The target is a DUF6794 domain-containing protein from Flavobacteriaceae, or possibly one domain of it: MKHLITFCMCIISFIAFGQIKNIDMKKQKPKNLTECIQMLDKNLKKQDKEYIKTLTEDEFFMESHFTIGMGIRNEWIRSGNPELVKFFLDQGVKHPDDMSAMILTSYYRYLTNSNN

The starting design is an 81-residue minibinder with three helices: SLRRRMVEIARRVSARRGGEPEPGETPEEFAERWHEAFREVLARELDELAALAGMSPEELEEAVQSLFLPWARRVYRRLAQ

Co-folded model of the target and the binder:
């Protein structure tokens, strides 16, 4: 029950207020999750990071899935980055949607749990 | 309000399929079980929600599936711990 309510409320946020915009990820070839986090942290502006900190993890996932997340899937997963794909496959993560979800939620946790 | 409608959708989904992982259920099976229930309940609201989002009903249904499945698999891992 609680999780489904969270999902439905996040859809409202996606429909009404999605403010996270896509960012340029071309020519980046992160090899593992740590490099994904480092490159996202470099690509995002301070104002974007401060906004992300106002969201819950699920809100951030929902707002970013079709912006930053699409860039991750297209530029880092589908575009011939076999080291990153192997990193996820070795951990049993087979779907590009799950790969981008893991990258995004790990970045959110890095951003919100680091001593800022 | 839209908030109240979404809470009611969540209630209906939970009532149809339950909320907790079952013994032997995989993350994929859990996510598909929840998604099927969510899709059935969502169908009643799809046209109106799609209009609010500026999407076709088909686009909204696809977007929800693409969001729902990885989210539900993450929920499985939290609940199964």
């Amino acid at each position: 029950m609680k999780h489904l309510i969270t999902f439905c409320m996040c859809i409202i946020s996606f429909i009404a207020f999605g403010q996270i915009k896509n960012i340029d990820m071309k020519k980046q070839k992160p090899k593992n999750l740590t490099e994904c986090i480092q490159m996202l942290d470099k690509n995002l502006k301070k104002q974007d990071k401060e906004y992300i900190k106002t969201l819950t993890e699920d809100e951030f996932f929902m707002e970013s899935h079709f912006t930053i997340g699409m860039g991750i899937r297209n530029e880092w997963i589908r575009s011939g980055n076999p080291e990153l794909v192997k990193f996820f496959l070795d951990q049993g993560v087979k779907h590009p949607d799950d790969m981008s979800a893991m990258i995004l939620t790990s970045y959110y946790r890095y951003l919100t749990n680091s001593n800022n | 309000s839209l908030r109240r409608r979404m809470v009611e959708i969540a209630r209906r989904v939970s009532a149809r399929r339950g909320g907790e992982p079952e013994p032997g259920e995989t993350p994929e099976e859990f996510a598909e079980r929840w998604h099927e229930a969510f899709r059935e309940v969502l169908a009643r609201e799809l046209d109106e929600l799609a209009a609010l989002a500026g999407m076709s009903p088909e686009e909204l249904e696809e977007a929800v599936q693409s969001l729902f499945l990885p989210w539900a698999r993450r929920v499985y891992r939290r609940l199964a711990q």

The site includes the target's hydrophobic N-terminal helix, bearing Leu4, Phe7, Cys8, Ile11, Ile12 and Ile15, and a nonpolar patch of Phe61, Met62 and Phe66. The target's Glu57, Asp58, Asp97 and Asp98 add negative charge. Every structure here is predicted, and every effect is computed from the modelled interface, not measured. Each candidate is made from the best design so far, called the baseline.

## Candidate 1: P70A

P70A replaces a proline in binder helix 3. The starting design has no reliable placement on the target, so Pro70 has no contacts to describe. The change is strongly favored by the calculation and becomes the baseline. Ala70 only grazes target Phe61, His65, Asp97 and Asp98, so the benefit probably comes from the backbone: alanine supplies the amide hydrogen that a helix needs and proline lacks.

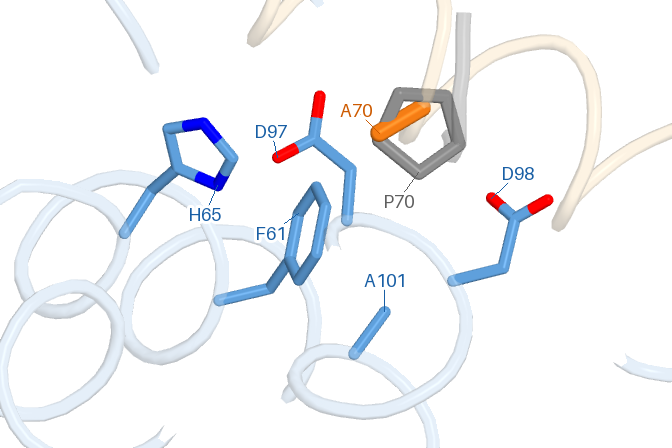
P70A near target Phe61, His65, Asp97 and Asp98, with the old side chain gray, the new one orange and target residues blue. These views use one predicted model apiece and draw its polar contacts as dashes; some don't hold up in repeat predictions, and the text doesn't count them.

## Candidate 2: V41F and W71V

V41F enlarges a helix 2 residue that brushes target Leu4 and Cys8. W71V shrinks a helix 3 residue lying against target His3, Phe7, Phe61 and Met62. The predicted effect is strongly negative, and no dependable complex emerges. Losing a broad ring that bridges two target helices is the likely cause, although the phenylalanine may contribute.

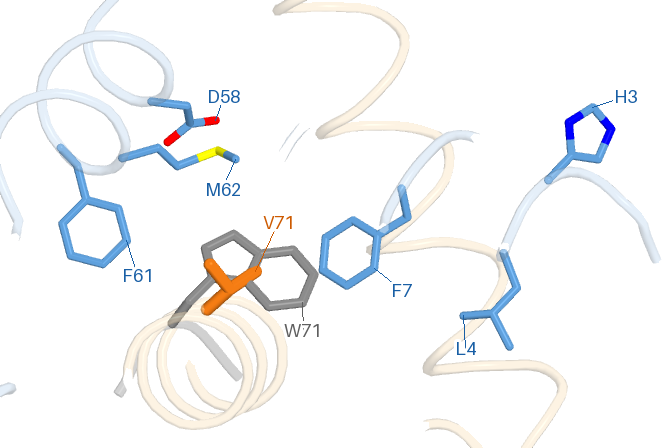
W71V among target His3, Phe7, Phe61 and Met62.

## Candidate 3: S14A, E20P and A70P

S14A alters a helix 1 residue grazing target Leu4, E20P alters a loop residue without steady contact, and A70P restores proline beside target Phe61 and His65. Together they are predicted to diminish binding sharply, and the binder's placement is again uncertain. Proline disrupting helix 3 would be explanation enough, but it is not isolated here.

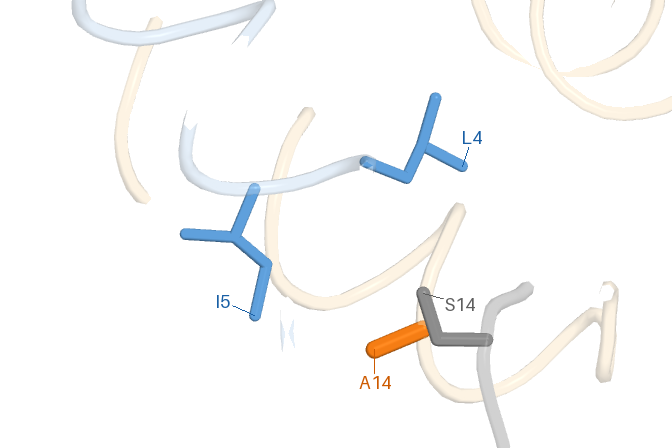
S14A laid onto the earlier pose, beside target Leu4 and Ile5.

## Candidate 4: V41I and R74Y

V41I adds a carbon to the valine that just reaches target Leu4 and Cys8. R74Y replaces an arginine that forms salt bridges with target Glu57 and Asp58 but sits near the target's positive Arg109. The pair is favored by the calculation and carried forward.

Ile41 now rests against target Leu4 and Cys8, while binder Phe38 leaves that cysteine. Tyr74 hydrogen-bonds to target Glu57 and lies against Phe61 and Thr105. Fuller nonpolar packing or relief of charge repulsion could explain the gain.

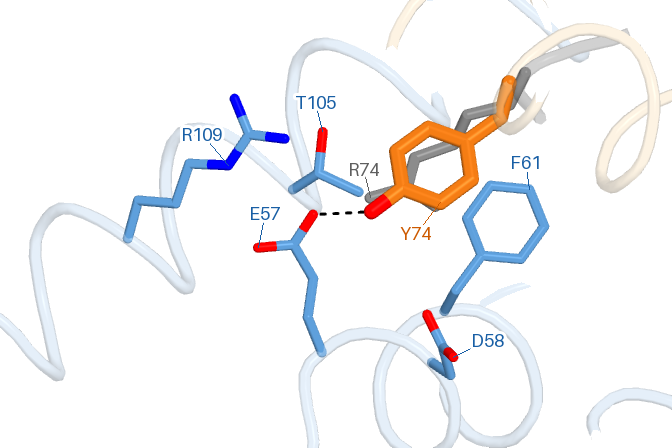
R74Y near target Glu57, Asp58, Phe61, Thr105 and Arg109.

## Candidate 5: H35W, V64W and Y74R

H35W changes a residue without steady target contact, V64W enlarges one resting on target Phe7, and Y74R removes the tyrosine at target Glu57, Phe61 and Thr105. The calculation strongly disfavors the set.

Trp35 finds no partner, Trp64 reaches target Ile11 and Ile15, and Arg74 pairs with target Glu57 near Arg109. Despite new contacts elsewhere, binder Ile41 loses target Leu4 and Cys8, suggesting that added bulk disturbs the existing fit.

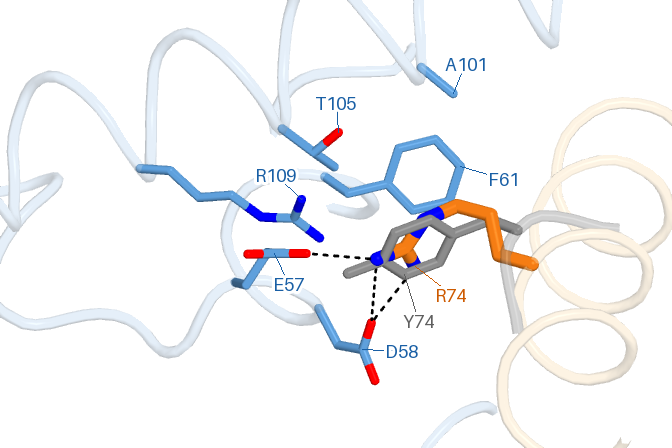
Y74R beside target Glu57, Phe61, Thr105 and Arg109.

## Candidate 6: V64W, S66D and Y74R

V64W and Y74R again replace the residues on target Phe7 and Glu57, while S66D puts an acid where serine skims target Phe66 and Asp97. Predicted binding is greatly diminished, leaving no trustworthy pose. Crowding at position 64 is plausible, but there are no contacts to confirm it.

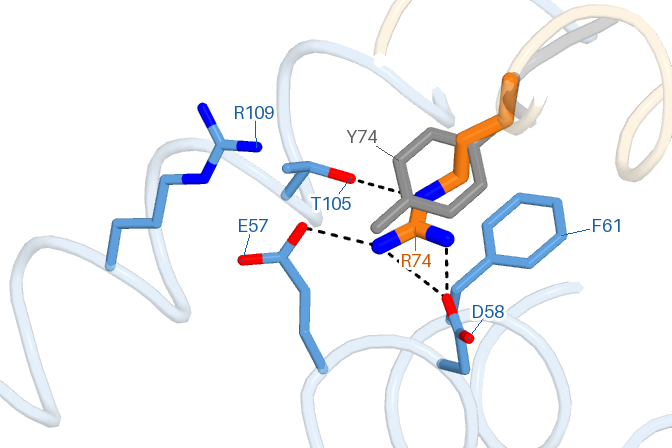
Y74R with target Glu57, Asp58, Phe61 and Arg109.

## Candidate 7: S66D and Y74R

S66D and Y74R now come as a pair, replacing the serine near target Asp97 and the tyrosine bonded to target Glu57. The predicted effect is large and negative. Arg74 forms salt bridges with target Glu57 and Asp58, but Asp66 has no steady partner. The binder shifts, and its Phe38 and Val64 come off target Phe7. The salt bridges apparently do not repay the lost packing.

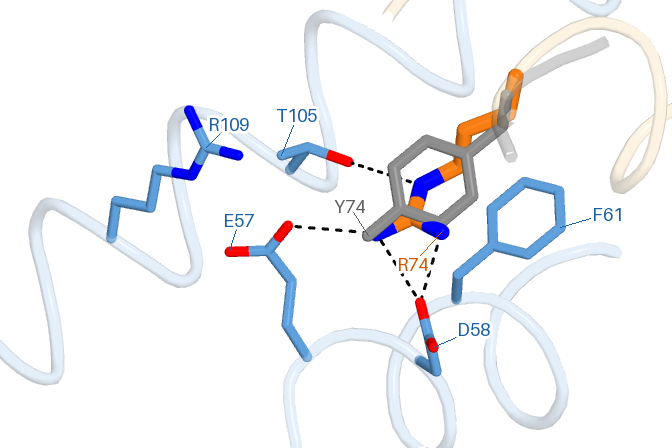
Y74R near target Glu57, Asp58, Phe61 and Thr105.

## Candidate 8: S66D

S66D alone replaces the serine lightly touching target Phe66 and Asp97. It is heavily disfavored by the calculation. Asp66 grazes target Asp97, binder Arg73 gains a salt bridge to that same residue, and binder Ala53 loses target Ile15. Repulsion between the aspartates may contribute, though the cost could depend on the surrounding sequence.

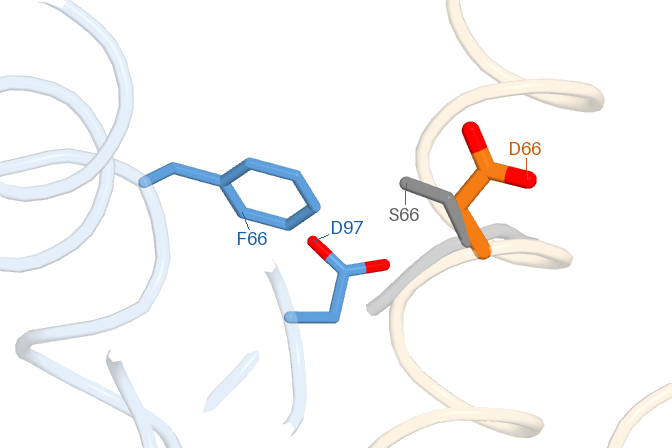
S66D beside target Phe66 and Asp97.

## Candidate 9: M6A, W34L and S66D

M6A shortens a methionine on target Cys8 and Ile12, W34L shrinks a tryptophan on target Leu4, and S66D replaces the serine near target Phe66 and Asp97. This combination is predicted to diminish binding greatly. In a shifted pose, Ala6 keeps only target Ile12, while Leu34 and Asp66 make glancing contacts. Removing two large nonpolar side chains may loosen the original fit along the target's N-terminal helix.

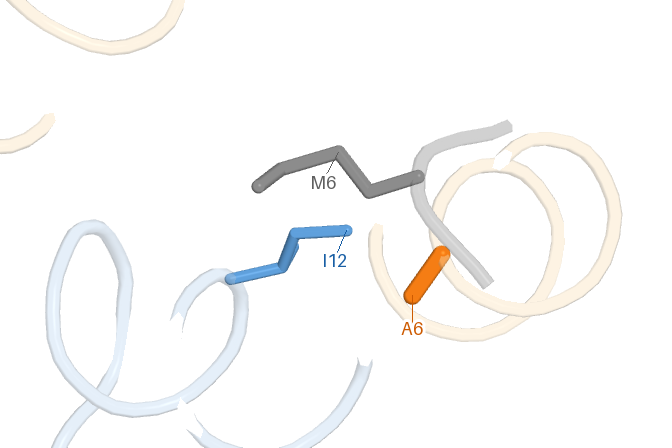
M6A beside target Ile12, with the old binder laid onto the new pose.

## Candidate 10: V75T and R78E

V75T adds polarity where valine meets target His3, and R78E reverses a charge paired with target Asp58. The calculation strongly disfavors them. The binder shifts, Thr75 scarcely reaches target His3, and Glu78 has no steady contact. An acid probably suits this acidic patch poorly, though weaker packing at position 75 may also matter.

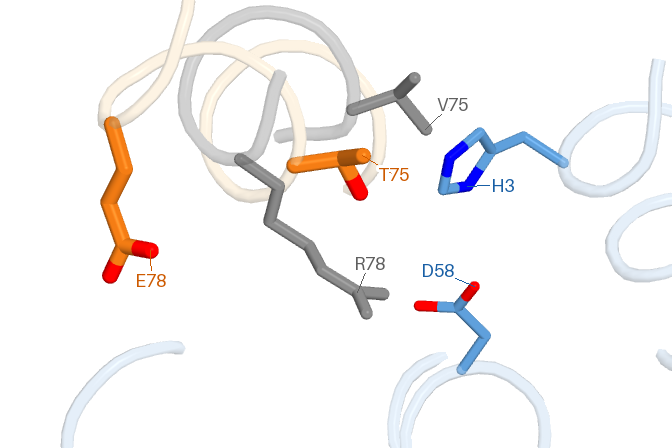
R78E and V75T near target Asp58 and His3, with the old binder laid onto the new pose.

## Candidate 11: W34L, S66D and Y74R

W34L replaces the tryptophan on target Leu4, S66D the serine near target Asp97, and Y74R the tyrosine bonded to target Glu57. The predicted effect is positive, and all three enter the baseline.

Leu34 sits against target Leu4, and Asp66 skims target His65 and Asp97. Arg74 pairs with target Glu57 and Asp58 and hydrogen-bonds to Thr105. Binder Phe38 trades target Leu4 for Cys8, and binder Arg78 gains a salt bridge to target Glu57.

Only W34L separates this from candidate 7, so leucine makes the difference in that setting, perhaps by letting helix 2 settle more comfortably. Each of these changes has appeared in a disfavored candidate, a warning that their effects need not add up simply.

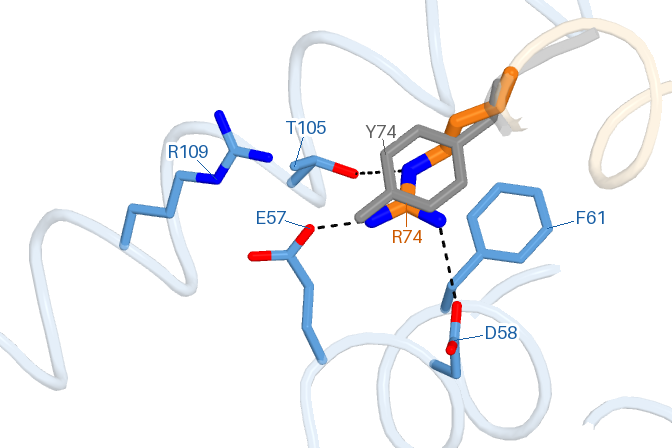
Y74R among target Glu57, Asp58, Thr105 and Arg109.

## Candidate 12: A53Y

A53Y puts a large ring where a helix 2 methyl group meets target Ile15. It is predicted to diminish binding severely, and the binder cannot be placed reliably. The space probably has too little room for tyrosine.

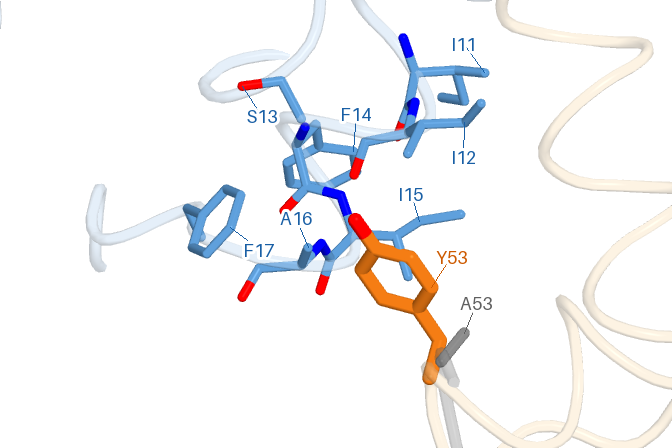
A53Y laid onto the earlier pose, beside target Ile15 and its neighbors.

## Candidate 13: S14A and E36D

S14A removes the hydroxyl from a serine now resting on target Met1, and E36D shortens an acid without steady target contact. The predicted effect is strongly negative. Ala14 still meets target Met1, but binder Arg3 loses target Ile12 and binder Trp71 loses its hydrogen bond to target Asp58. These scattered differences do not clearly explain so large a drop.

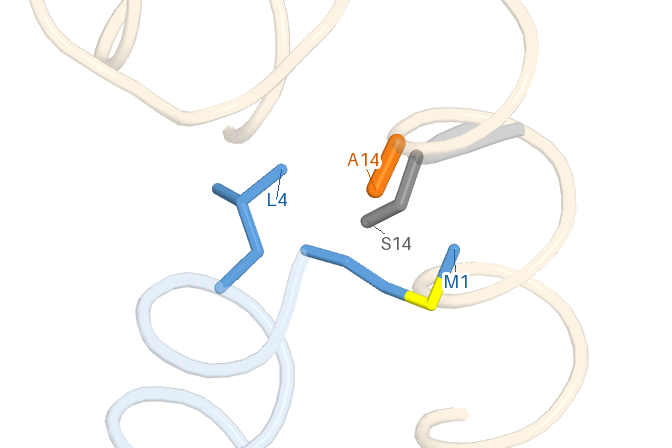
S14A near target Met1 and Leu4.

## Candidate 14: V7L, F38Y and R78Y

V7L enlarges a residue brushing target Ile5 and Met9, F38Y adds a hydroxyl to the ring on target Phe7 and Cys8, and R78Y removes a salt bridge with target Glu57. The set is strongly disfavored by the calculation and yields no dependable pose. Burying a hydroxyl among nonpolar groups could be costly, but any of the three may be responsible.

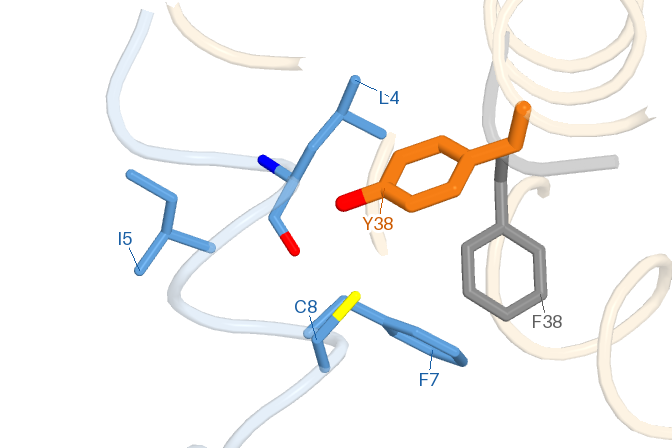
F38Y laid onto the earlier pose, near target Leu4, Phe7 and Cys8.

## Candidate 15: F38L

F38L exchanges the ring on target Phe7 and Cys8 for a smaller, branched side chain. Predicted binding is much diminished. Leu38 keeps target Phe7 but loses Cys8, suggesting that this position needs phenylalanine's reach and shape as well as its hydrophobicity.

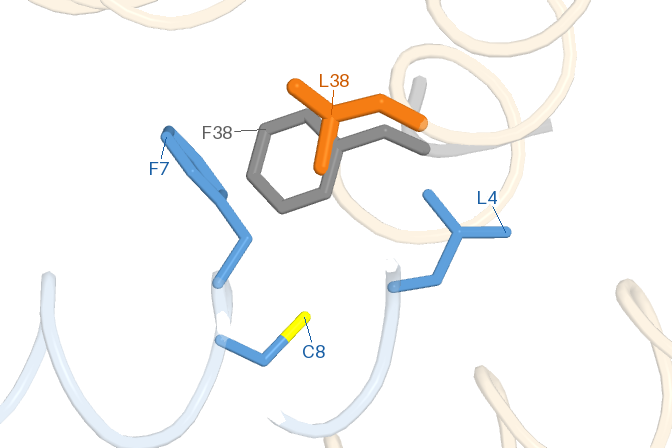
F38L beside target Leu4, Phe7 and Cys8.

## Candidate 16: A63W and R74K

A63W enlarges a helix 3 alanine resting on target Phe66. R74K replaces the arginine engaging target Glu57, Asp58 and Thr105 near Arg109. These changes are predicted to boost binding and form the new baseline.

Trp63 keeps target Phe66 and extends to Ile11, Phe14 and Ile15. Lys74 pairs with target Glu57 and lies along Phe61 and Thr105, no longer close to Arg109. Wider nonpolar coverage and less repulsion are both plausible reasons, and their shares cannot be separated.

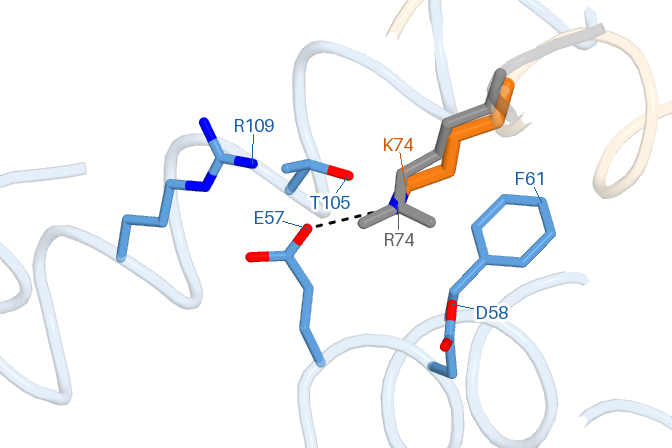
R74K near target Glu57, Phe61, Thr105 and Arg109.

## Candidate 17: W63A and V64W

W63A removes the ring spanning target Ile11, Phe14, Ile15 and Phe66, while V64W installs one where valine meets target Phe7. Moving the tryptophan has a strongly negative predicted effect. Ala63 retains target Phe66, and Trp64 reaches target Ile11 and Ile15 but neither Phe14 nor Phe7. Binder Leu49 also loses target Ile15. Adjacent helix positions point about 100 degrees apart, so the ring probably arrives at a less useful angle.

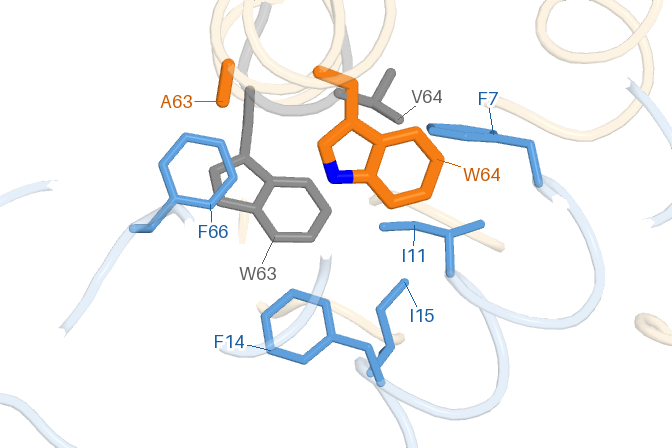
W63A and V64W among target Phe7, Ile11, Phe14, Ile15 and Phe66.

## What the predictions favor

Candidate 16 is the best overall, with predicted binding far above that of the start. It carries W34L, V41I, A63W, S66D, P70A and R74K: SLRRRMVEIARRVSARRGGEPEPGETPEEFAERLHEAFREILARELDELAALAGMSPEELEEWVQDLFLAWARKVYRRLAQ

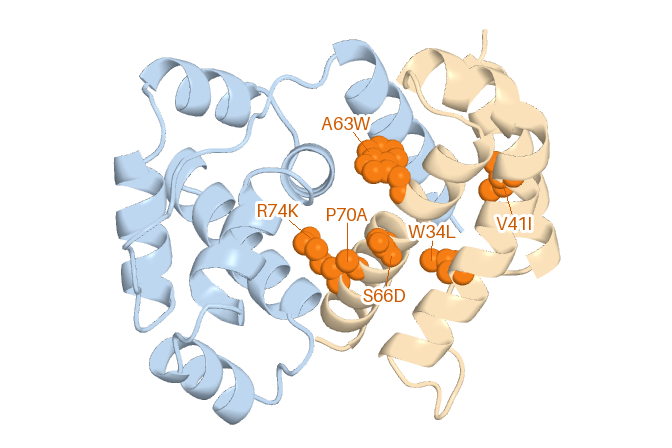
The final complex, with the target pale blue, the binder pale orange and side chains that differ from the start as orange spheres.

The predictions favor a closely fitted nonpolar face along the target's N-terminal helix. Binder Leu34, Phe38 and Ile41 cover target Leu4, Phe7 and Cys8, with compact Val64 on target Phe7 and small Ala53 on target Ile15. Binder Trp63, Leu67 and Trp71 link that helix to the target patch around Phe61 and Phe66, and Ala70 probably keeps their own helix regular. At the acidic edge, the modelled binder uses positive side chains: Lys74 for target Glu57, and Arg73 and Arg77 for target Asp98.

The clearest things to avoid in the binder are proline at 70, tyrosine at 53 and leucine at 38. Evidence from combined changes also argues against tryptophan at 64, a small residue at 71 and an acid at 78. Aspartate at 66 is disfavored alone and appears in favored designs only alongside Leu34 and a basic residue at 74.